Designing an antibody Fv against a Bacteroidota thioredoxin family protein

This site posed a problem of mixed chemistry: aromatic and aliphatic side chains lay among glutamates and exposed backbone, so a binder had to cover greasy surface without stranding polar groups. The target was a thioredoxin family protein from Bacteroidota, possibly one domain of it. All structures and binding effects described here were computed, not measured.

Target sequence: MKKTVYILMLLFFTGISLKAQSNIAPLADKAALETAVKNNEKAVVICAAEWCEYCKAFLPKVEKIISDHENVKFFRINYDENVGLFQAEGIEATPTVKLYKNGLKTNEMVIIETAPLQEKLRDF

Starting Fv: VH: EVQLVQSGAEVKKPGESLKISCKGSGYDFTFHKLGWVRQMPGEGLEWLGIIYPSHEKTKYSPSFQGQVTISVDKSINTAYLHWSSLKASDTAMYFCARPMPPSPFTASLLGYFDPWGQGTLVTVSS VL: EIQMTQSPSTLSASVGDRVTITCRASQSISSRLAWYQQKPGKAPKLLIYKASNLQSGVPSRFSASGSGTEFTLTISGLQPDDFATYYCQQALPLPVAFGQGTKVEIK

The predicted pose of the binder on its target:
């Protein structure tokens, strides 16, 4: 009984933090972005906004392909909390997808479908 | 064709309320921001604010904060500019305008306005 | 807030002239600038976006350049249809700011 409850509590707790629905990890700010791309050999960062209907349609499509790219870490960053960063990076539309390898941006795409991203990830 | 069609000219007295409208067509209304611009007689263009119809949040020019209200009715693809009590200094031409998206099926973060509504002349006099 | 300053306020010119309008931002806006043409009683018309890009349907006699804080609009070979008021506008950050306008009048 205690082992069963502990396992269910652990899975529930880890499920909130580590389940597939959280496979696109949110980045709060510039510092979080820099840490994320530095700490992961291959990273995809989706630049989005809470009011962006195209982003709401795109993000679930990205979720579906994450398991095909186990060596790639997926993140998202929100415009409304990061206006200065988006301006400094020259981001003019959402959604915008950025690819980082060893902490360096290698690609940038303004897309609403995953096929261009998957194509680029095959050579990544 | 993307169009913004505004309500007709208004002649009002100081202290009266007024709501003018801007109806969008030819695009997904909730997918794009919509701005309002004022032009006083013989003067230049002044940005009043912008609304995000998806979540109905607004951002106003500091100069106009609290003086007008921007709102939307998503069910009829219409934005509004509303005064609770008009002043003679509110006499102006009022335009709605939509940011041009830089590519199809994206949300612009920039305010390059195209198209514009035809304008609504508001005259406030005693 | 960013302030946009246009010069000149009024310009007299003849058909065929080359005219130049300048716009200065109070701080760098990179290339986030638009130019509009407005005729009396009409809505503004977008001419130029992103400092130098000609909007579809705008005649090639219109051109623009600049980045940072200094921007220009040039009309090469002024036509009768070009007598209007021209506005620059910074596109981001919010709040949006327009220049005060430049009226181009027939000489």
């Amino acid at each position: 009984m205690k082992k069963t409850v502990y396992i269910l509590m652990l899975l529930f707790f880890t499920g909130i933090s580590l389940k597939a629905q959280s496979n696109i990890a949110p980045l709060a700010d510039k510092a979080a972005l820099e840490t994320a791309v530095k700490n992961n050999e291959k990273a995809v960062v989706i630049c989005a906004a809470e009011w962006c209907e195209y982003c709401k349609a795109f993000l679930p499509k990205v979720e579906k392909i994450i398991s095909d790219h186990e060596n790639v870490k997926f993140f998202r960053i929100n415009y409304d909390e990061n206006v200065g960063l988006f301006q400094a990076e020259g981001i003019e539309a959402t959604p915008t997808v950025k690819l980082y390898k060893n902490g360096l941006k290698t690609n940038e795409m303004v897309i609403i479908e995953t096929a261009p991203l998957q194509e680029k990830l095959r050579d990544f | 064709e993307v169009q913004l069609v505004q309500s007709g000219a208004e002649v009002k007295k100081p202290g009266e309320s007024l709501k003018i409208s801007c109806k969008g067509s030819g695009y997904d209304f909730t997918f794009h921001k919509l701005g309002w611009v004022r032009q006083m007689p013989g003067e230049g263009l002044e940005w009043l604010g912008i609304i995000y119809p998806s979540h109905e949040k607004t951002k106003y020019s500091p100069s106009f904060q609290g003086q007008v209200t921007i709102s939307v009715d998503k069910s009829i693809n219409t934005a509004y500019l509303h005064w609770s009590s008009l002043k003679a200094s509110d006499t102006a031409m009022y335009f709605c305008a939509r940011p041009m998206p830089p590519s199809p099926f994206t949300a612009s973060l920039l305010g390059y306005f195209d198209p514009w509504g035809q304008g609504t002349l508001v005259t406030v006099s005693s | 807030e960013i302030q946009m300053t246009q010069s000149p306020s009024t310009l007299s010119a003849s058909v065929g002239d080359r005219v130049t309008i300048t716009c200065r931002a109070s701080q760098s806006i990179s290339s986030r600038l638009a130019w509009y043409q407005q005729k009396p009683g009409k809505a503004p018309k977008l001419l130029i976006y992103k400092a130098s890009n000609l909007q579809s349907g705008v005649p090639s006699r219109f051109s623009a350049s600049g980045s940072g804080t200094e921007f220009t609009l040039t009309i090469s070979g002024l036509q009768p249809d070009d007598f209007a008021t021209y506005y620059c506008q910074q596109a981001l950050p919010l709040p949006v700011a327009f220049g005060q306008g430049t009226k181009v009048e027939i000489k």

Binder residues carry H: for the heavy chain or L: for the light chain, and target residues have no prefix. Numbering runs sequentially along each chain and follows no antibody scheme. Each trial was built on, and compared with, the best design so far, called the baseline.

Trial 1. H:S103Q and H:G111Y changed CDR-H3, where the serine grazed V110 and the glycine had no steady target contact. The predicted effect was positive, and both mutations entered the baseline. H:Q103 packed on V110 and H:H32 gained contact with Y54, while H:Y111 made no lasting contact. Glutamine's longer reach may have helped, but so may a stiffer loop after the loss of glycine.

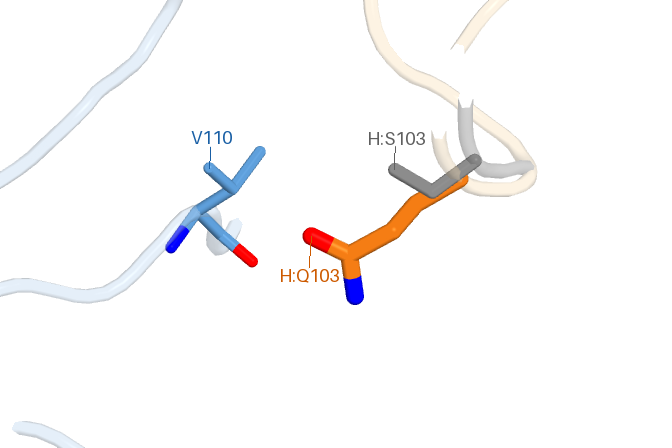
H:S103Q beside V110, with the old side chain in gray, the new one in orange and the target in blue. Each close-up shows one of several predicted models, with close polar atoms joined by dashes; the text goes by what most predictions agree on, which may be fewer bonds.

Trial 2. H:F31M replaced a CDR-H1 ring lying against E53 and Y54, and H:P102F replaced a CDR-H3 proline resting on A93. Predicted binding was weaker. The methionine kept the ring's partners, H:F102 reached E92 as well as A93, H:Q103 hydrogen-bonded to the V110 backbone, and H:A107 met C52. However, H:H32 left Y54, and H:S54 lost a hydrogen bond to the W51 backbone. Either mutation could have been responsible.

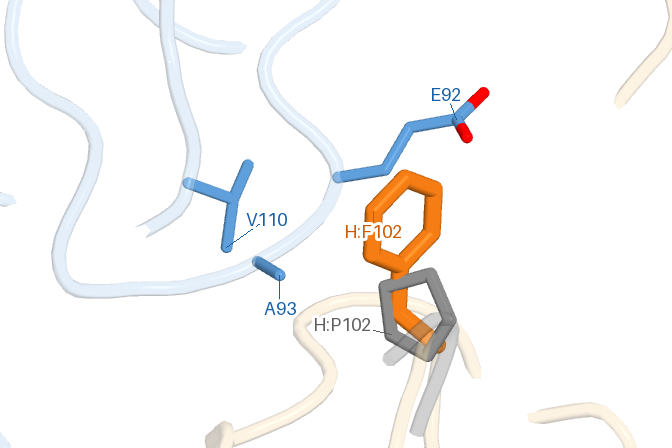
H:P102F with E92, A93 and V110.

Trial 3. H:L109P altered the CDR-H3 leucine that nestled among W51, Y79, I91, E92, A93 and T94 and shared a backbone hydrogen bond with E92. The result was a large predicted loss. No reliable complex emerged. Proline lacks an amide hydrogen and restricts the backbone, so it probably disturbed both the pairing and the packing.

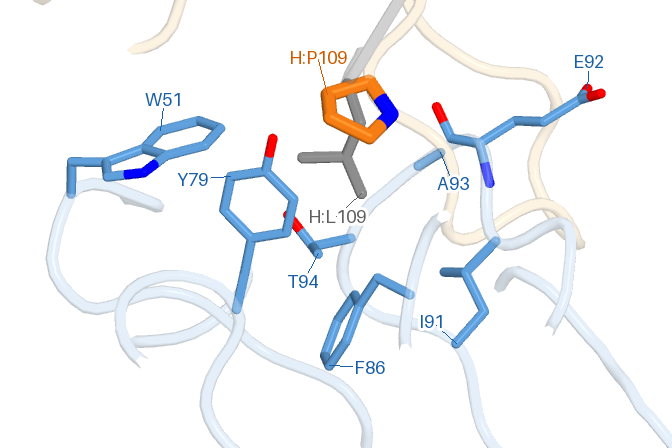
H:L109P laid onto the baseline pose, with W51, Y79, F86, I91, E92, A93 and T94.

Trial 4. H:L109M put an unbranched hydrophobic side chain into the same pocket between W51 and the I91–T94 stretch. Predicted binding was much weaker, and the binder could not be placed with confidence. Methionine can make the same backbone bond and is similar in size, which suggested that leucine's branched shape mattered.

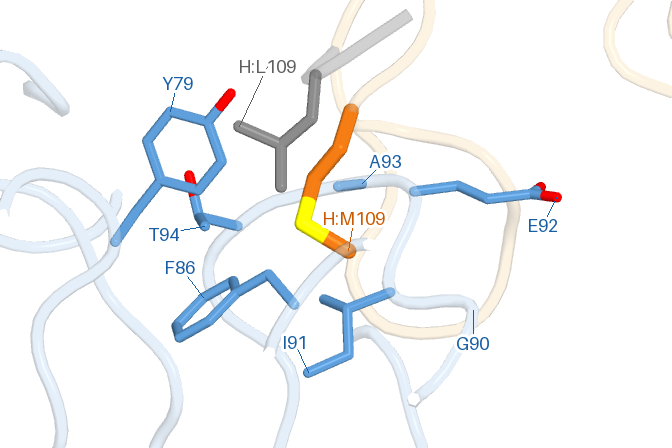
H:L109M laid onto the baseline pose, with Y79, F86, G90, I91, E92, A93 and T94.

Trial 5. H:T30E changed a CDR-H1 threonine that brushed E53, and H:L110D changed a CDR-H3 leucine packed against E92. The predicted effect was strongly negative. The model gave no dependable pose. Each mutation put an acid near a target glutamate, making repulsion plausible, though their shares could not be separated.

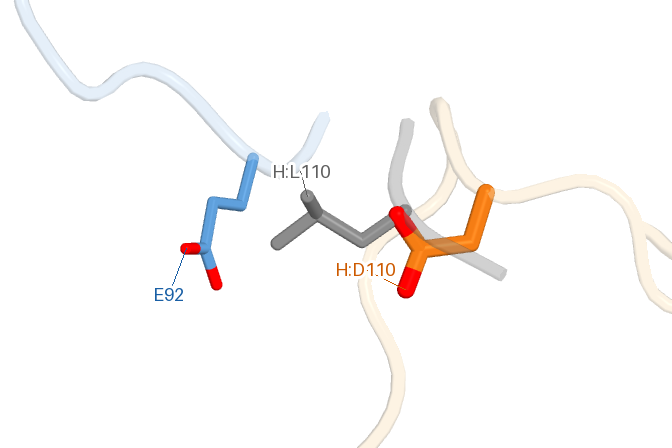
H:L110D beside E92.

Trial 6. H:H55Y enlarged a CDR-H2 residue that leaned on W51, while H:L109F put a ring in place of the pocket leucine. A large predicted loss followed, again without a trustworthy pose. Given the earlier replacements of H:L109, a poorly fitting phenylalanine was the likelier cause, but the tyrosine was not tested alone.

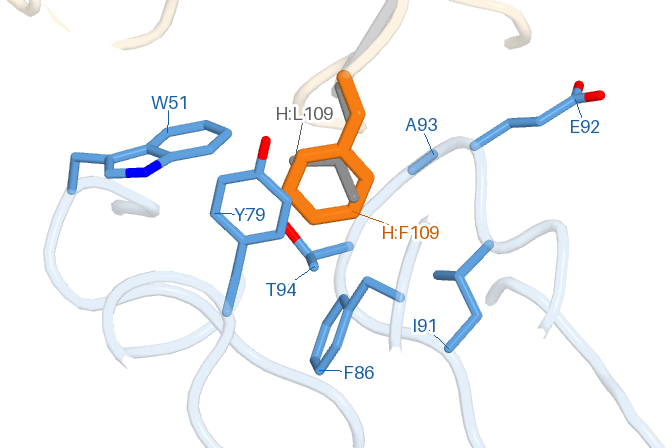
H:L109F with W51, Y79, F86, I91, E92, A93 and T94.

Trial 7. H:F31K exchanged the ring against E53 and Y54 for a flexible, positively charged side chain. Predicted binding weakened. The lysine touched both residues but formed no salt bridge with E53. A flat ring probably covered this patch better than a flexible chain, a reading that also fitted the methionine in trial 2.

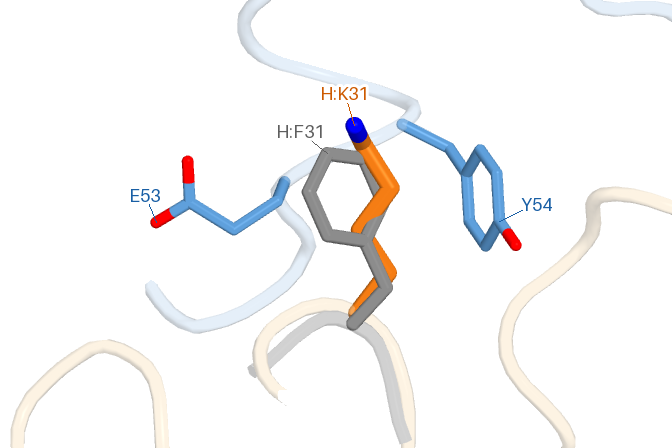
H:F31K with E53 and Y54.

Trial 8. H:P102L replaced the proline on A93, this time with no accompanying mutation. It brought a predicted gain and joined the baseline. The leucine packed on E92 instead and H:A107 picked up C52, although H:H32 lost its packing and hydrogen bond with Y54. Removing proline may have let the loop settle differently. Similar shifts had accompanied the predicted loss in trial 2, however, so contacts alone did not explain the result.

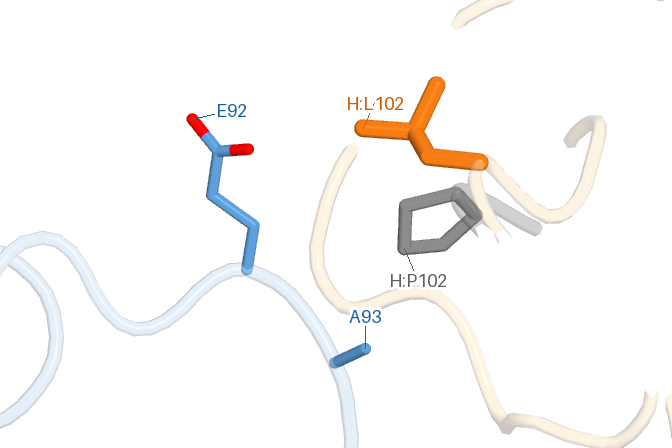
H:P102L with E92 and A93.

Trial 9. H:F105L shrank the CDR-H3 residue lying on Y54 and I112, and H:L110D again replaced the leucine against E92. Together they had a negative predicted effect. H:L105 kept both partners, while H:D110 sat close to the like charge of E92. L:R32 gained packing and a hydrogen bond to the backbone at Q87, and L:K50 packed on E92. Repulsion seemed a likely cost, although losing the ring may also have contributed.

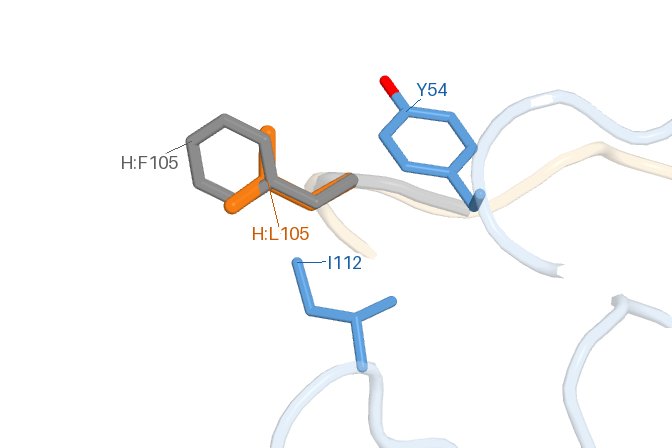
H:F105L with Y54 and I112.

Trial 10. H:F105Y added a hydroxyl to the ring on Y54 and I112. Predicted binding was essentially unchanged, and the baseline kept phenylalanine. The tyrosine packed on the same residues, its hydroxyl apparently tolerated but without a useful partner.

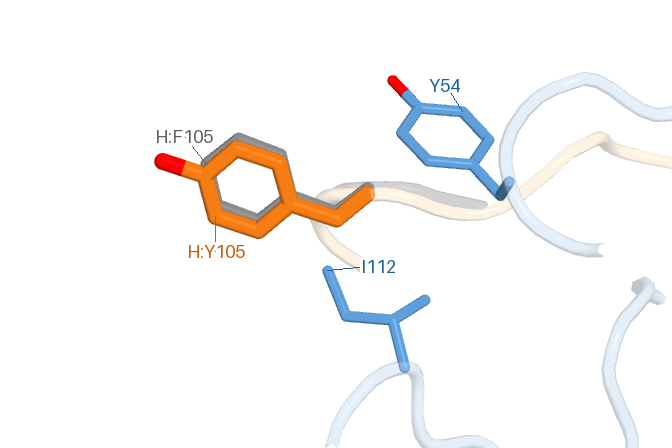
H:F105Y with Y54 and I112.

Trial 11. L:R32Y replaced a CDR-L1 arginine that had no stable contact with the target. Predicted binding was stronger, and the mutation was carried forward. The tyrosine packed on E92 and hydrogen-bonded to it, while H:L102 lost its contact there. A rigid ring could cover the glutamate's carbons and present a hydrogen-bond donor, which probably served better than a mobile charge.

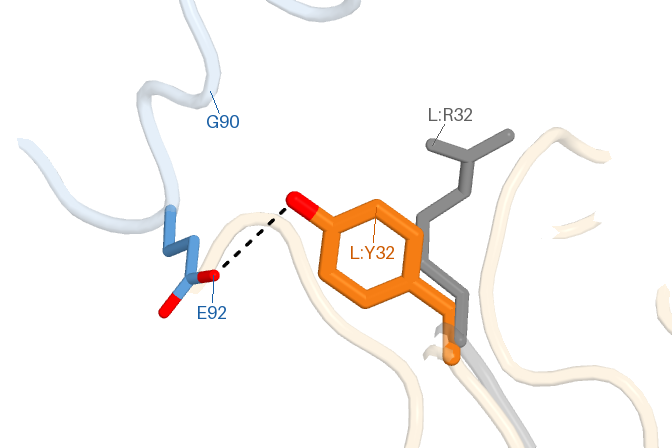
L:R32Y with G90 and E92.

Trial 12. H:F31Y added a hydroxyl to the ring on E53 and Y54, and H:S108K lengthened a CDR-H3 serine that lightly touched W51 and E92. The pair produced a large predicted loss and no confident placement. Lysine may have been too bulky next to the pocket leucine, but the tyrosine could not be ruled out.

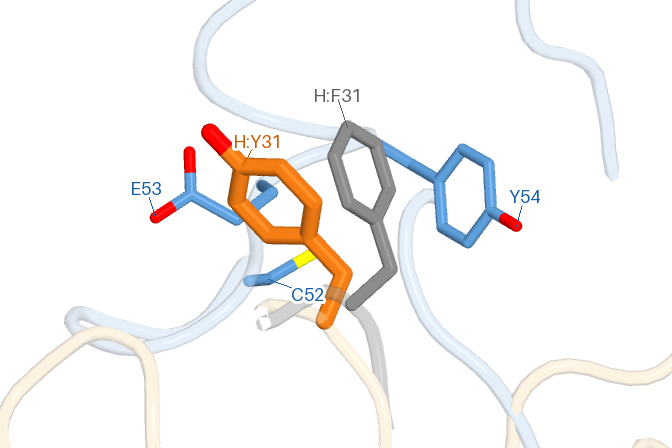
H:F31Y laid onto the baseline pose, with C52, E53 and Y54.

Trial 13. H:T106S removed a methyl from a CDR-H3 residue packed on A93 and V110, and L:P93Q replaced a CDR-L3 proline that skimmed Q87. The predicted effect was positive, so both were kept. H:S106 only grazed Y54, A93, T94 and V110, while L:Q93 hydrogen-bonded to Q87 and H:L109 gained F86. The new bond or a deeper seat for the leucine could explain the gain, but neither mutation was isolated.

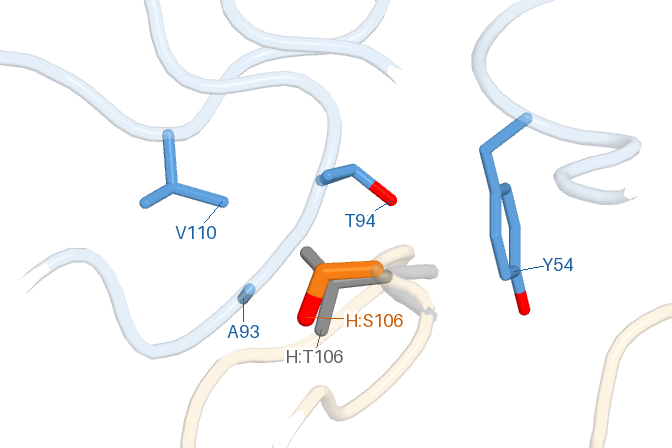
H:T106S with Y54, A93, T94 and V110.

Trial 14. H:L109G removed the side chain from the pocket, which by then included F86. Predicted binding became far weaker. The backbone hydrogen bond to E92 survived, but all the packing at this position vanished. Backbone pairing apparently could not make up for an empty pocket.

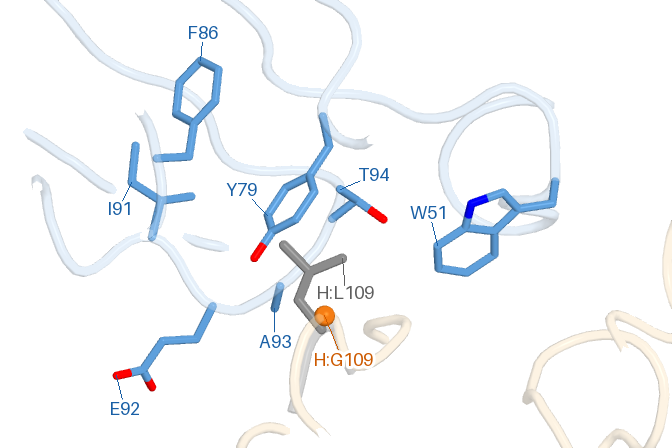
H:L109G with W51, Y79, F86, I91, E92, A93 and T94.

Trial 15. H:H55V replaced the histidine on W51 with a small, branched side chain. The predicted effect was neutral, and the baseline stayed as it was. Valine still packed on W51, although H:S54 no longer did. This contact seemed not to depend on histidine's ring or polarity.

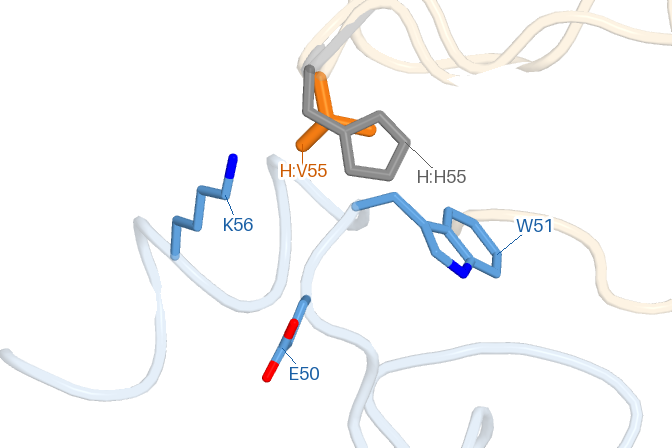
H:H55V with E50, W51 and K56.

Trial 16. H:S108K again changed the serine near W51 and E92, while L:Y32R reverted the tyrosine bonded to E92. The predicted effect was strongly negative, with no credible pose. The reversion presumably gave up the gain of trial 11, but earlier designs had docked with that arginine. Suspicion therefore fell mainly on H:K108, shared with trial 12 though never tested alone.

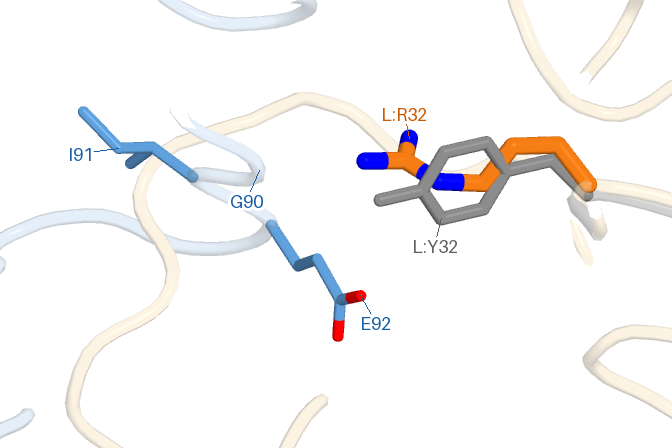
L:Y32R laid onto the baseline pose, with G90, I91 and E92.

The best design was the baseline from trial 13, carrying H:P102L, H:S103Q, H:T106S, H:G111Y, L:R32Y and L:P93Q. Its predicted binding was far stronger than that of the starting Fv, and its interface was modelled with confidence.

Final Fv: VH: EVQLVQSGAEVKKPGESLKISCKGSGYDFTFHKLGWVRQMPGEGLEWLGIIYPSHEKTKYSPSFQGQVTISVDKSINTAYLHWSSLKASDTAMYFCARPMPLQPFSASLLYYFDPWGQGTLVTVSS VL: EIQMTQSPSTLSASVGDRVTITCRASQSISSYLAWYQQKPGKAPKLLIYKASNLQSGVPSRFSASGSGTEFTLTISGLQPDDFATYYCQQALQLPVAFGQGTKVEIK

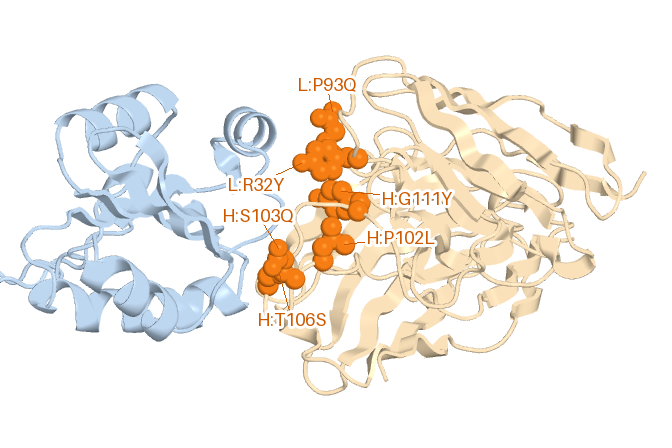
The final complex, with the target in pale blue, the binder in pale orange and side chains that differ from the start as orange spheres.

Above all, the predictions favored leucine at H:109, filling the pocket of W51, Y79, F86 and I91–T94, with backbone bonds from H:L109 to E92 and from H:A107 to T94. Around E92 they favored tyrosine at L:32, alongside H:L110 packing and the L:K50 salt bridge. The Y54 patch suited phenylalanine at H:31 and either phenylalanine or tyrosine at H:105. W51 accepted histidine or valine at H:55, next to H:Y52 and to H:S54, which hydrogen-bonded to E53 and K56. Glutamines at H:103 and L:93 reached V110 and Q87, each as part of a favorable pair of mutations. The predictions argued against replacing H:L109, against lysine at H:31 and, less directly, against lysine at H:108 or acids facing E53 and E92.